Client: The target is the DUF2789 domain-containing protein: MEQPVHHFSELFEQLGLPSDSESIERFIQRNSPLPEEMALADAPCWNEGQAEFLREAVEADADWAEVVDHLDASMHKTG

The starting minibinder is: SEEAMLQAQAAELERMVDEIQNHPNFANFSKKHKAIHAFLKQVVARLKAGKQSHSQRRMTIKVVRRKLEKLLAKAAQ

Consultant: All structures and outcomes here are computed, not measured in an experiment.

Client: Does the binder edit p.Ile36Lys sacrifice binding strength?

Consultant: Yes, predicted strength falls sharply. In the starting design, Ile36 on binder helix 2 rests against target Glu52. Lysine might seem a natural partner for glutamate, but this variant has no reliable bound arrangement. The nonpolar surface of isoleucine may matter more than a possible charge pair. The starting design stays.

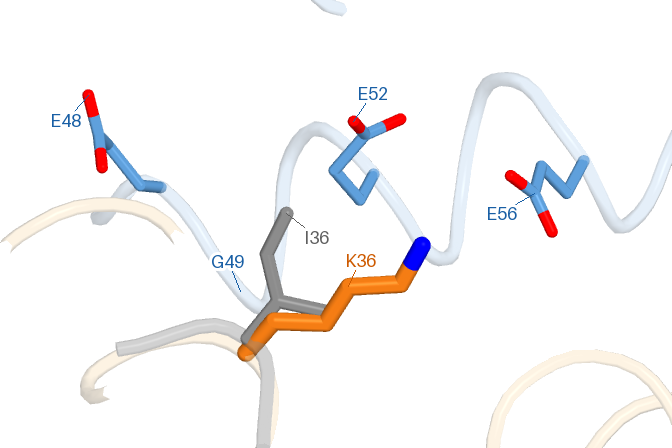
The p.Ile36Lys edit, with the old side chain gray, the new one orange, and target Glu48, Gly49, Glu52 and Glu56 blue. Throughout, dashed lines are the polar contacts of just the one model drawn; some don't hold up in repeat predictions, and the text doesn't count them.

Client: If we introduce p.Lys32Ala, p.Gln52Gly and p.Met59Trp, should we expect the binder to improve?

Consultant: No, expect a steep decline. Originally, binder Lys32 touches target Glu48, the binder's loop residue Gln52 hydrogen-bonds to target Gln14, and Met59 on binder helix 3 meets target Asp61, Asp63 and Trp64. The variant cannot be placed on the target with any certainty, and no single edit can be blamed. None is kept.

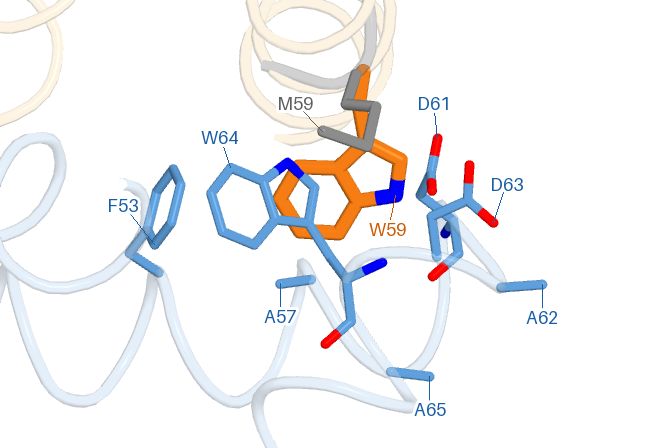
The p.Met59Trp edit, overlaid on the earlier design's pose, near target Phe53, Asp61, Asp63 and Trp64.

Client: Does p.Phe39Met confer improved recognition of the target?

Consultant: No, predicted recognition worsens greatly. Phe39 on binder helix 2 nestles among target Leu15, Gly49, Gln50 and Phe53, whereas methionine yields no dependable pose. A broad, rigid ring probably fills the space beside glycine better than a flexible chain can. Phe39 stays.

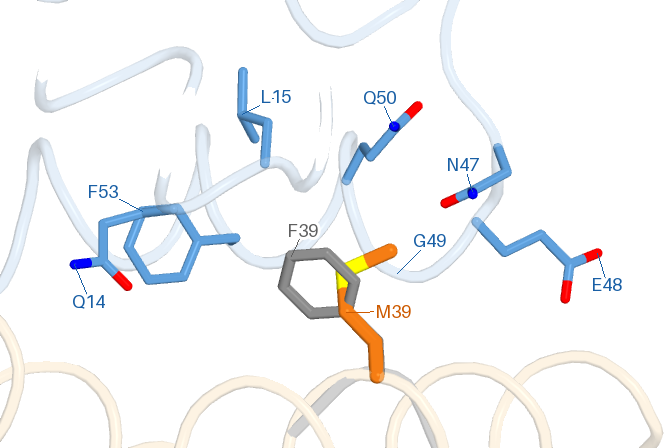
The p.Phe39Met edit, overlaid on the earlier design's pose, near target Leu15, Gly49, Gln50 and Phe53.

Client: Tell me plainly whether p.Gln56Ile helps or harms binding.

Consultant: It helps, by prediction. Gln56 on binder helix 3 touches target Glu10, and isoleucine keeps that contact while also reaching target Trp64. A nonpolar side chain plausibly suits the tryptophan ring better than an amide does. Binder Gln52 and Thr60 also gain contacts with target Glu13 and Phe53, respectively. This becomes the best design so far.

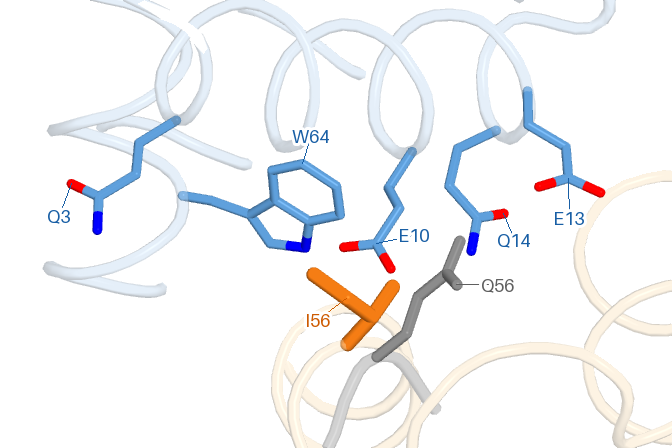
The p.Gln56Ile edit beside target Glu10, Glu13, Gln14 and Trp64.

Client: Do p.Met59Phe, p.Thr60Ile and p.Lys67Ile render the binder less effective?

Consultant: No, it is predicted to be more effective, and all three helix 3 edits carry forward. Binder Phe59 keeps target Asp61 and Trp64 and exchanges Asp63 for the nonpolar Phe53 and Ala57. Binder Ile60 still touches target Gln14, but loses threonine's hydrogen bonds to Gln14 and Trp64 and its contact with Phe53. Binder Ile67 gives up a salt bridge to target Glu52 and lies along both Glu52 and Glu56. Added nonpolar contact may explain the gain, though each edit need not be helping.

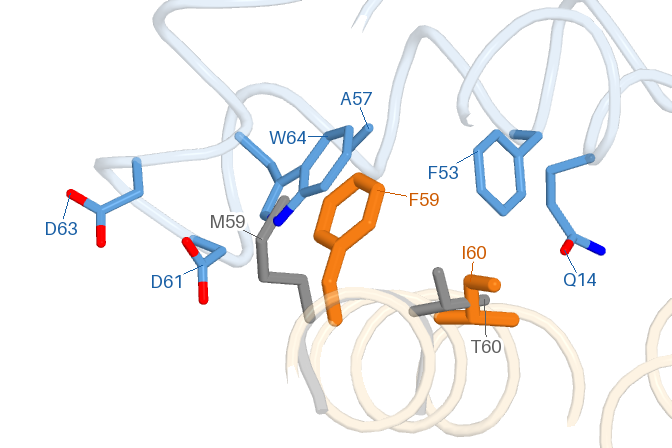
The p.Met59Phe and p.Thr60Ile edits near target Gln14, Phe53, Ala57, Asp61 and Trp64.

Client: Might a variant with p.Ala35His, p.Ile36Lys and p.Ile56Tyr bind more poorly?

Consultant: Yes, poorer binding is expected than for the best design so far. Binder His35, like alanine, only grazes target Glu48, and binder Lys36 keeps target Glu52 but loses Glu48. Binder Tyr56 adds contact with target Gln14 and a hydrogen bond to the Glu10 backbone, while binder Phe59 loses target Phe53. Lys36 is a suspect, given its earlier result alone, but is not isolated here. All three are dropped.

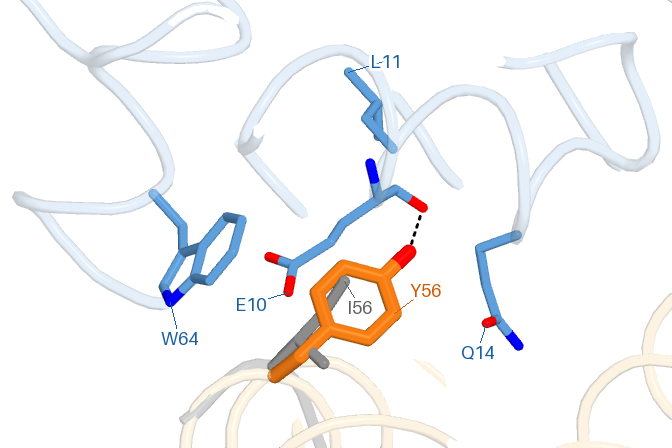
The p.Ile56Tyr edit among target Glu10, Leu11, Gln14 and Trp64.

Client: Does p.Gln52Met sacrifice binding strength?

Consultant: No, predicted strength is preserved. This binder loop position trades its hydrogen bond to target Gln14 for simple contact, and binder Phe59 loses target Phe53. The bond seems dispensable in this setting, but methionine offers no advantage, so Gln52 stays.

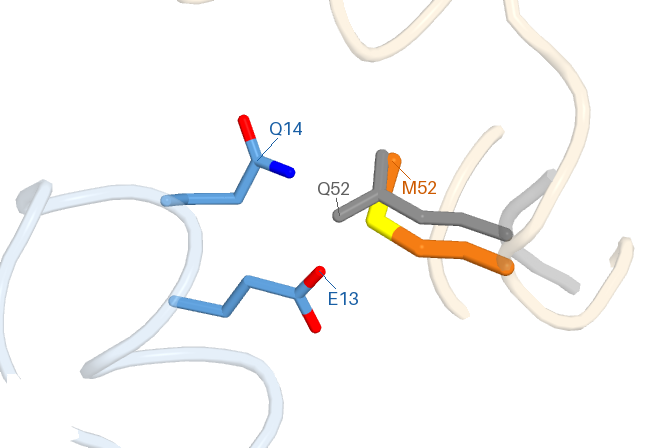
The p.Gln52Met edit beside target Glu13 and Gln14.

Client: If we introduce p.Ile67Leu, should we expect an improvement?

Consultant: No, expect no meaningful change. Both side chains lie against target Glu52 and Glu56, presumably along the glutamates' carbon stems, where the exact branching seems unimportant. The contacts of binder Lys62 and Arg66 shift without net benefit. Ile67 stays.

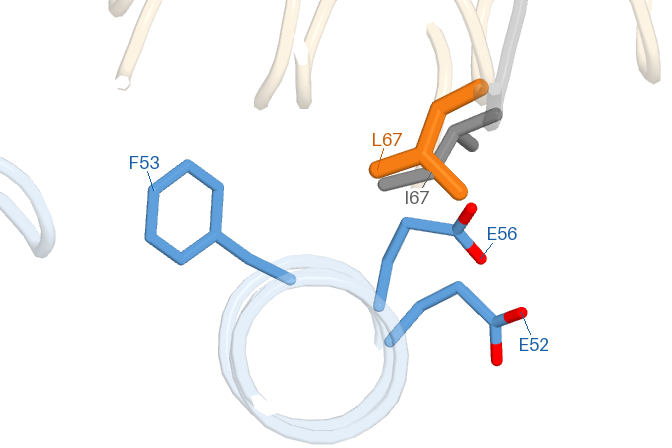
The p.Ile67Leu edit near target Glu52, Phe53 and Glu56.

Client: Does p.Phe59Ile confer improved recognition?

Consultant: No, predicted recognition is essentially unaffected. Isoleucine keeps target Asp61 and Trp64 but no longer reaches Phe53 or Ala57. That suggests the ring's extra reach is not essential while a nonpolar group remains beside Trp64. The binder retains Phe59.

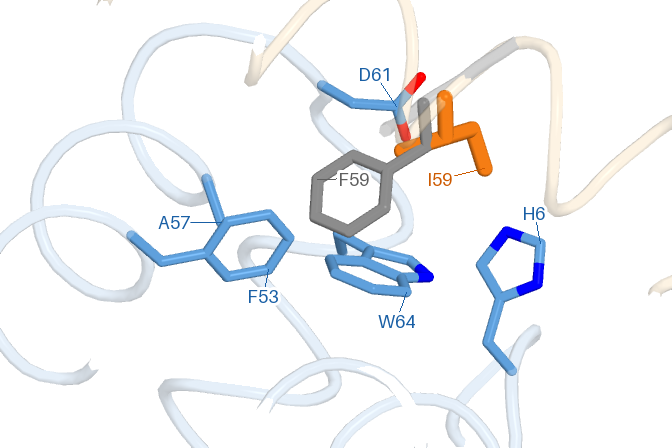
The p.Phe59Ile edit near target Phe53, Ala57, Asp61 and Trp64.

Client: Tell me plainly whether p.Ile60Thr helps or harms.

Consultant: It helps predicted binding greatly. Binder Ile60 merely touches target Gln14, while the restored threonine also hydrogen-bonds to it and regains target Phe53. Around it, binder Gln52 meets target Glu13, binder Ile56 meets target Gln14, and binder Ser55 hydrogen-bonds to target Trp64.

Threonine probably suits this mixed site by offering a hydroxyl to the amide and a methyl to the ring. The earlier triple variant therefore seems to improve despite Ile60. This is now the best design so far.

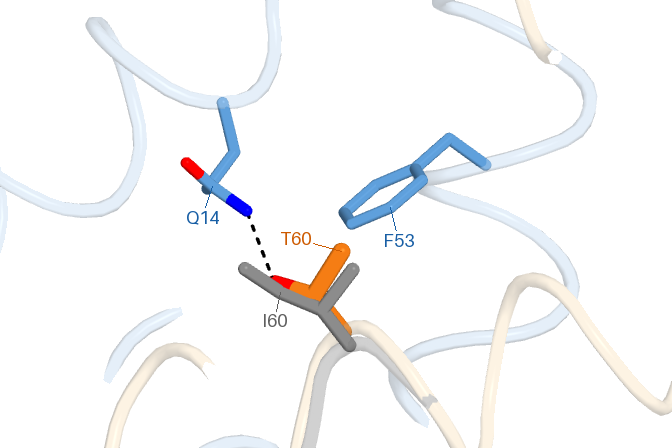
The p.Ile60Thr edit beside target Gln14 and Phe53.

Client: Does p.Ile56Ser render the binder less effective?

Consultant: Yes, it is predicted to be less effective. Serine hydrogen-bonds to target Gln14 but gives up isoleucine's packing against Glu10, Gln14 and Trp64. Binder Ser55 also loses its bond to target Trp64, and binder Lys32 comes near the likewise positive target Arg55. The new bond apparently cannot replace the lost nonpolar bulk, so Ile56 stays.

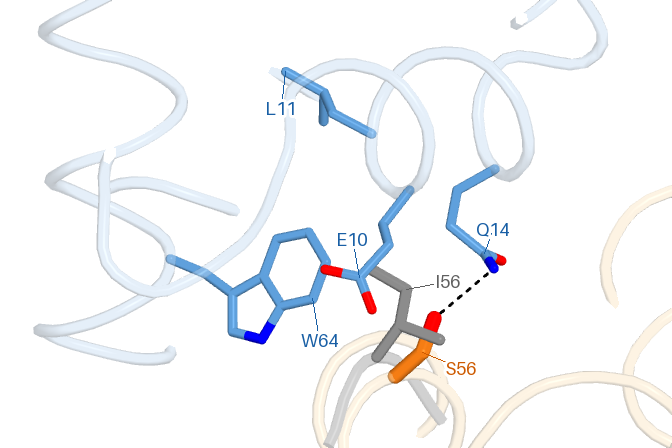
The p.Ile56Ser edit among target Glu10, Leu11, Gln14 and Trp64.

Client: Might the p.Ala75Leu variant bind more poorly?

Consultant: No, predicted binding is similar. Position 75 lies near the end of binder helix 3, where neither residue makes lasting contact with the target, so the extra bulk seems to have nothing to engage. Ala75 stays.

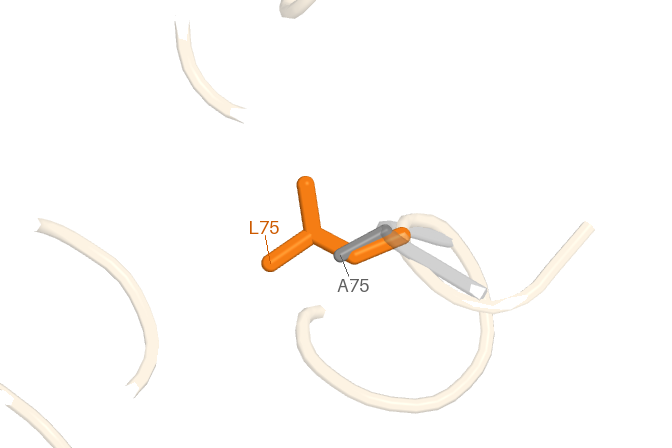
The p.Ala75Leu edit, with no target residue near enough to show.

Client: Do p.Arg46Leu, p.Phe59Trp and p.Lys62Tyr sacrifice binding strength?

Consultant: Yes, predicted strength drops. On binder helix 2, Leu46 touches target Glu13 and Gln14 but lacks arginine's hydrogen bond to the Gln14 backbone. Binder Trp59 reaches target Leu11 and Val68 while losing Asp61. Binder Tyr62 keeps target Ala60 but forfeits the salt bridge to Asp61, and binder Thr60 loses its packing with target Gln14. The lost polar pairings may outweigh the wider nonpolar contact, though the edits cannot be separated. None carries forward.

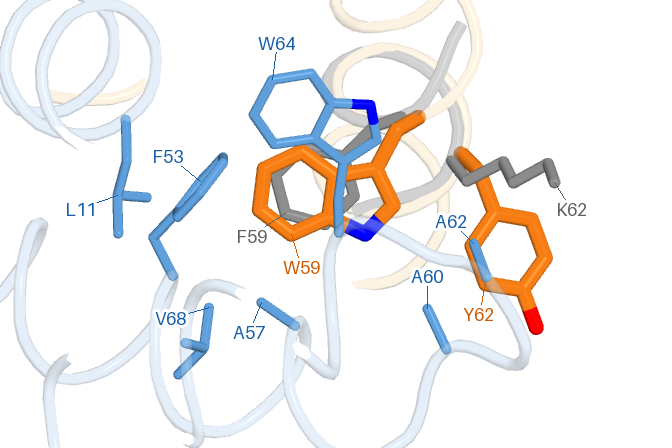
The p.Phe59Trp and p.Lys62Tyr edits near target Leu11, Phe53, Ala60, Trp64 and Val68.

Client: If we introduce p.Val43His, should we expect the binder to improve?

Consultant: No, expect a decline. Val43 on binder helix 2 only skims target Gln14. Histidine presses against target Gln14 and Phe53 and hydrogen-bonds to the Gln14 backbone, but binder Arg46 and Gln52 both lose their bonds to that residue. Binder Lys32 also nears the like-charged target Arg55. The larger ring may displace its neighbors from an already occupied site. Val43 stays.

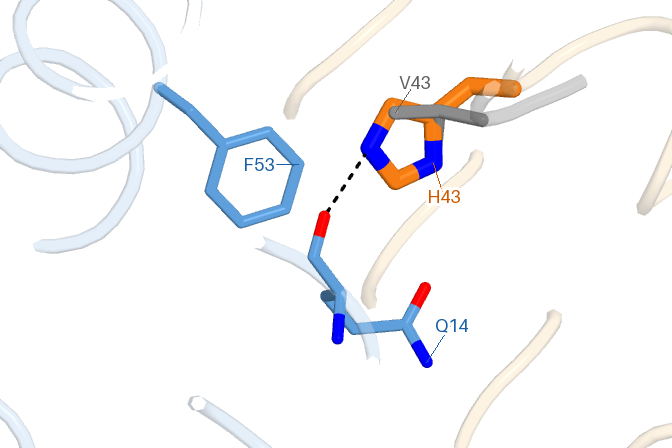
The p.Val43His edit beside target Gln14 and Phe53.

Client: Does p.Ile56Val confer improved recognition?

Consultant: No, predicted recognition is about the same. Valine, also branched and nonpolar, keeps the contacts with target Glu10, Gln14 and Trp64. Binder Ser53 and Ser55 lose their respective hydrogen bonds to target Glu10 and Trp64, which suggests those bonds contribute little. Ile56 stays.

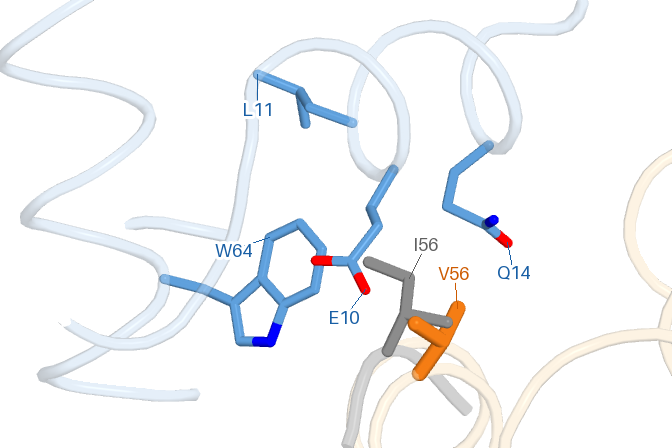
The p.Ile56Val edit among target Glu10, Leu11, Gln14 and Trp64.

Client: Tell me plainly whether p.Phe29Met helps or harms.

Consultant: Neither, really, in the predictions. Position 29 sits in a binder loop, and neither side chain engages the target consistently, which fits the lack of effect. Phe29 stays.

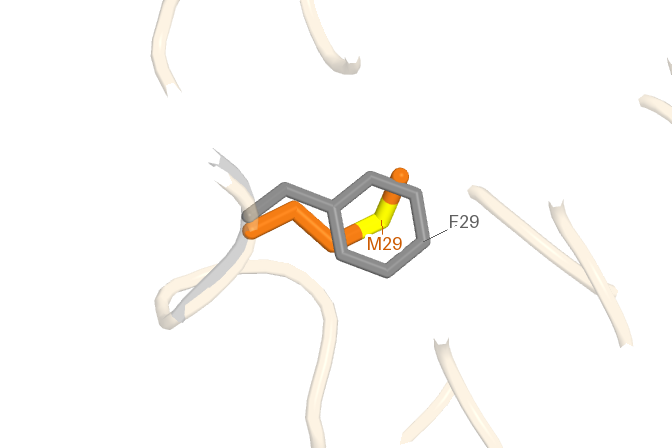
The p.Phe29Met edit, with no target residue close enough to appear.

Client: Do p.Gln52Met, p.Ile56His and p.Thr60Ile render the binder less effective?

Consultant: Yes, it is predicted to be far less effective. Binder Met52 and Ile60 touch target Gln14, but neither hydrogen-bonds to it, and Met52 also loses target Glu13. Binder His56 keeps target Glu10 and Trp64 but loses Gln14, and the bonds from binder Ser53 and Ser55 vanish. Ile60 probably accounts for much of the decline, given its earlier direct comparison with threonine, though the others may contribute. None is kept.

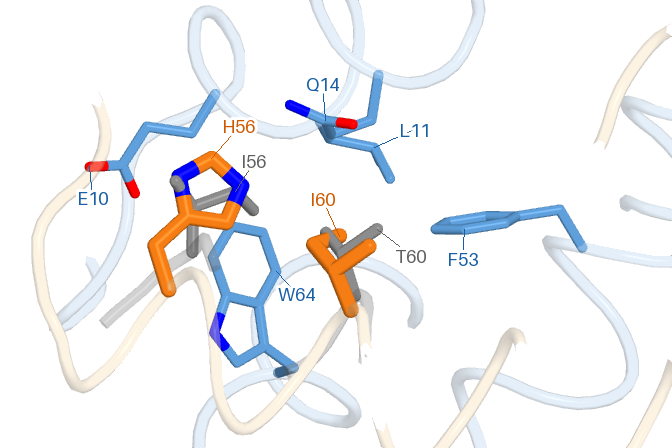
The p.Ile56His and p.Thr60Ile edits near target Glu10, Gln14, Phe53 and Trp64.

Client: Might a variant with p.Ile56Val, p.Lys62Asn and p.Ile67Tyr bind more poorly?

Consultant: Yes, much poorer binding is expected. Binder Asn62 loses lysine's contact with target Ala60 and its salt bridge to Asp61. Binder Tyr67 adds a hydrogen bond to target Glu52, but binder Val56 misses target Gln14, binder Thr60 loses its bond to that glutamine, and binder Phe59 loses target Phe53. Since valine alone is tolerated, the other edits or the combination are the likelier cause. The best design so far stands.

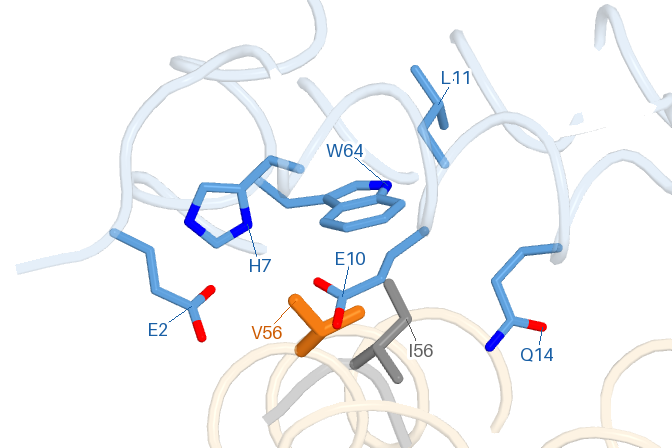
The p.Ile56Val edit of this variant near target Glu10, Leu11, Gln14 and Trp64.

Client: Do p.Lys32Asn, p.Gln52Asn and p.Ile56Gln sacrifice binding strength?

Consultant: Yes, a large loss is predicted. Binder Asn32 still touches target Glu48, and binder Asn52 hydrogen-bonds to target Glu13 and Gln14. Binder Gln56, however, keeps only target Glu10, losing Gln14 and Trp64, and binder Ser53 and Ser55 lose their bonds. This fits the earlier preference for isoleucine over glutamine, although that edit may not explain the whole loss. All three are dropped.

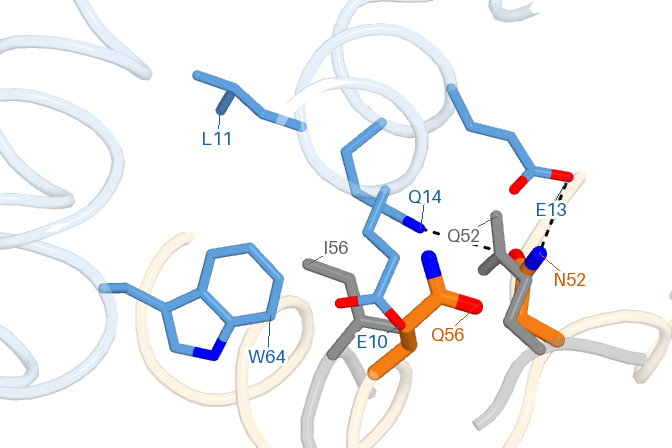
The p.Ile56Gln and p.Gln52Asn edits near target Glu10, Glu13, Gln14 and Trp64.

Client: Which design is best overall?

Consultant: The one carrying p.Gln56Ile, p.Met59Phe and p.Lys67Ile, with the original Thr60 restored. It is predicted to bind far better than the start, and its sequence is: SEEAMLQAQAAELERMVDEIQNHPNFANFSKKHKAIHAFLKQVVARLKAGKQSHSIRRFTIKVVRRILEKLLAKAAQ

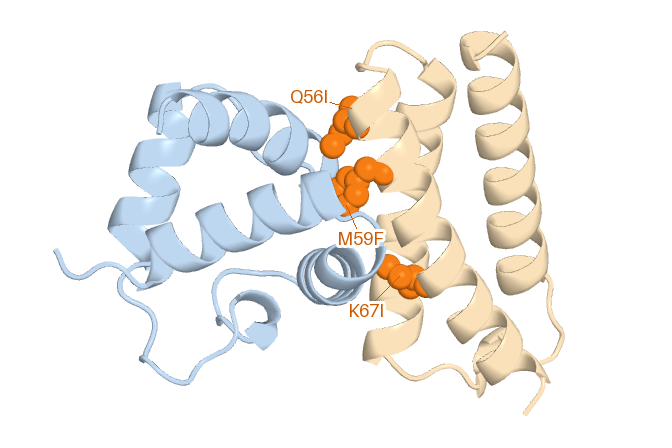
The final complex, with the target pale blue, the binder pale orange, and side chains that differ from the start as orange spheres.

Client: What does this target want from a binder?

Consultant: The predictions favor nonpolar contact around target Phe53 and Trp64, together with hydrogen bonding to target Gln14. The clearest preferences on the binder are phenylalanine at 39, threonine at 60, isoleucine over lysine at 36, and a compact, branched, nonpolar residue at 56, either isoleucine or valine. Position 59 accepts phenylalanine or isoleucine, and 67 accepts isoleucine or leucine, although their separate contributions to the gain are unresolved.

The favored design also keeps binder Arg46 bonded to the target Gln14 backbone, binder Lys62 paired with target Asp61, and binder Arg66 and Lys70 paired with target Glu56, though no variant tests these singly.

The predictions argue against methionine at binder position 39, serine or glutamine at 56, isoleucine at 60 and histidine at 43, and show no gain from the edits away from the interface. They favor preserving the fit around target Gln14 and Trp64 over adding a contact that costs existing ones.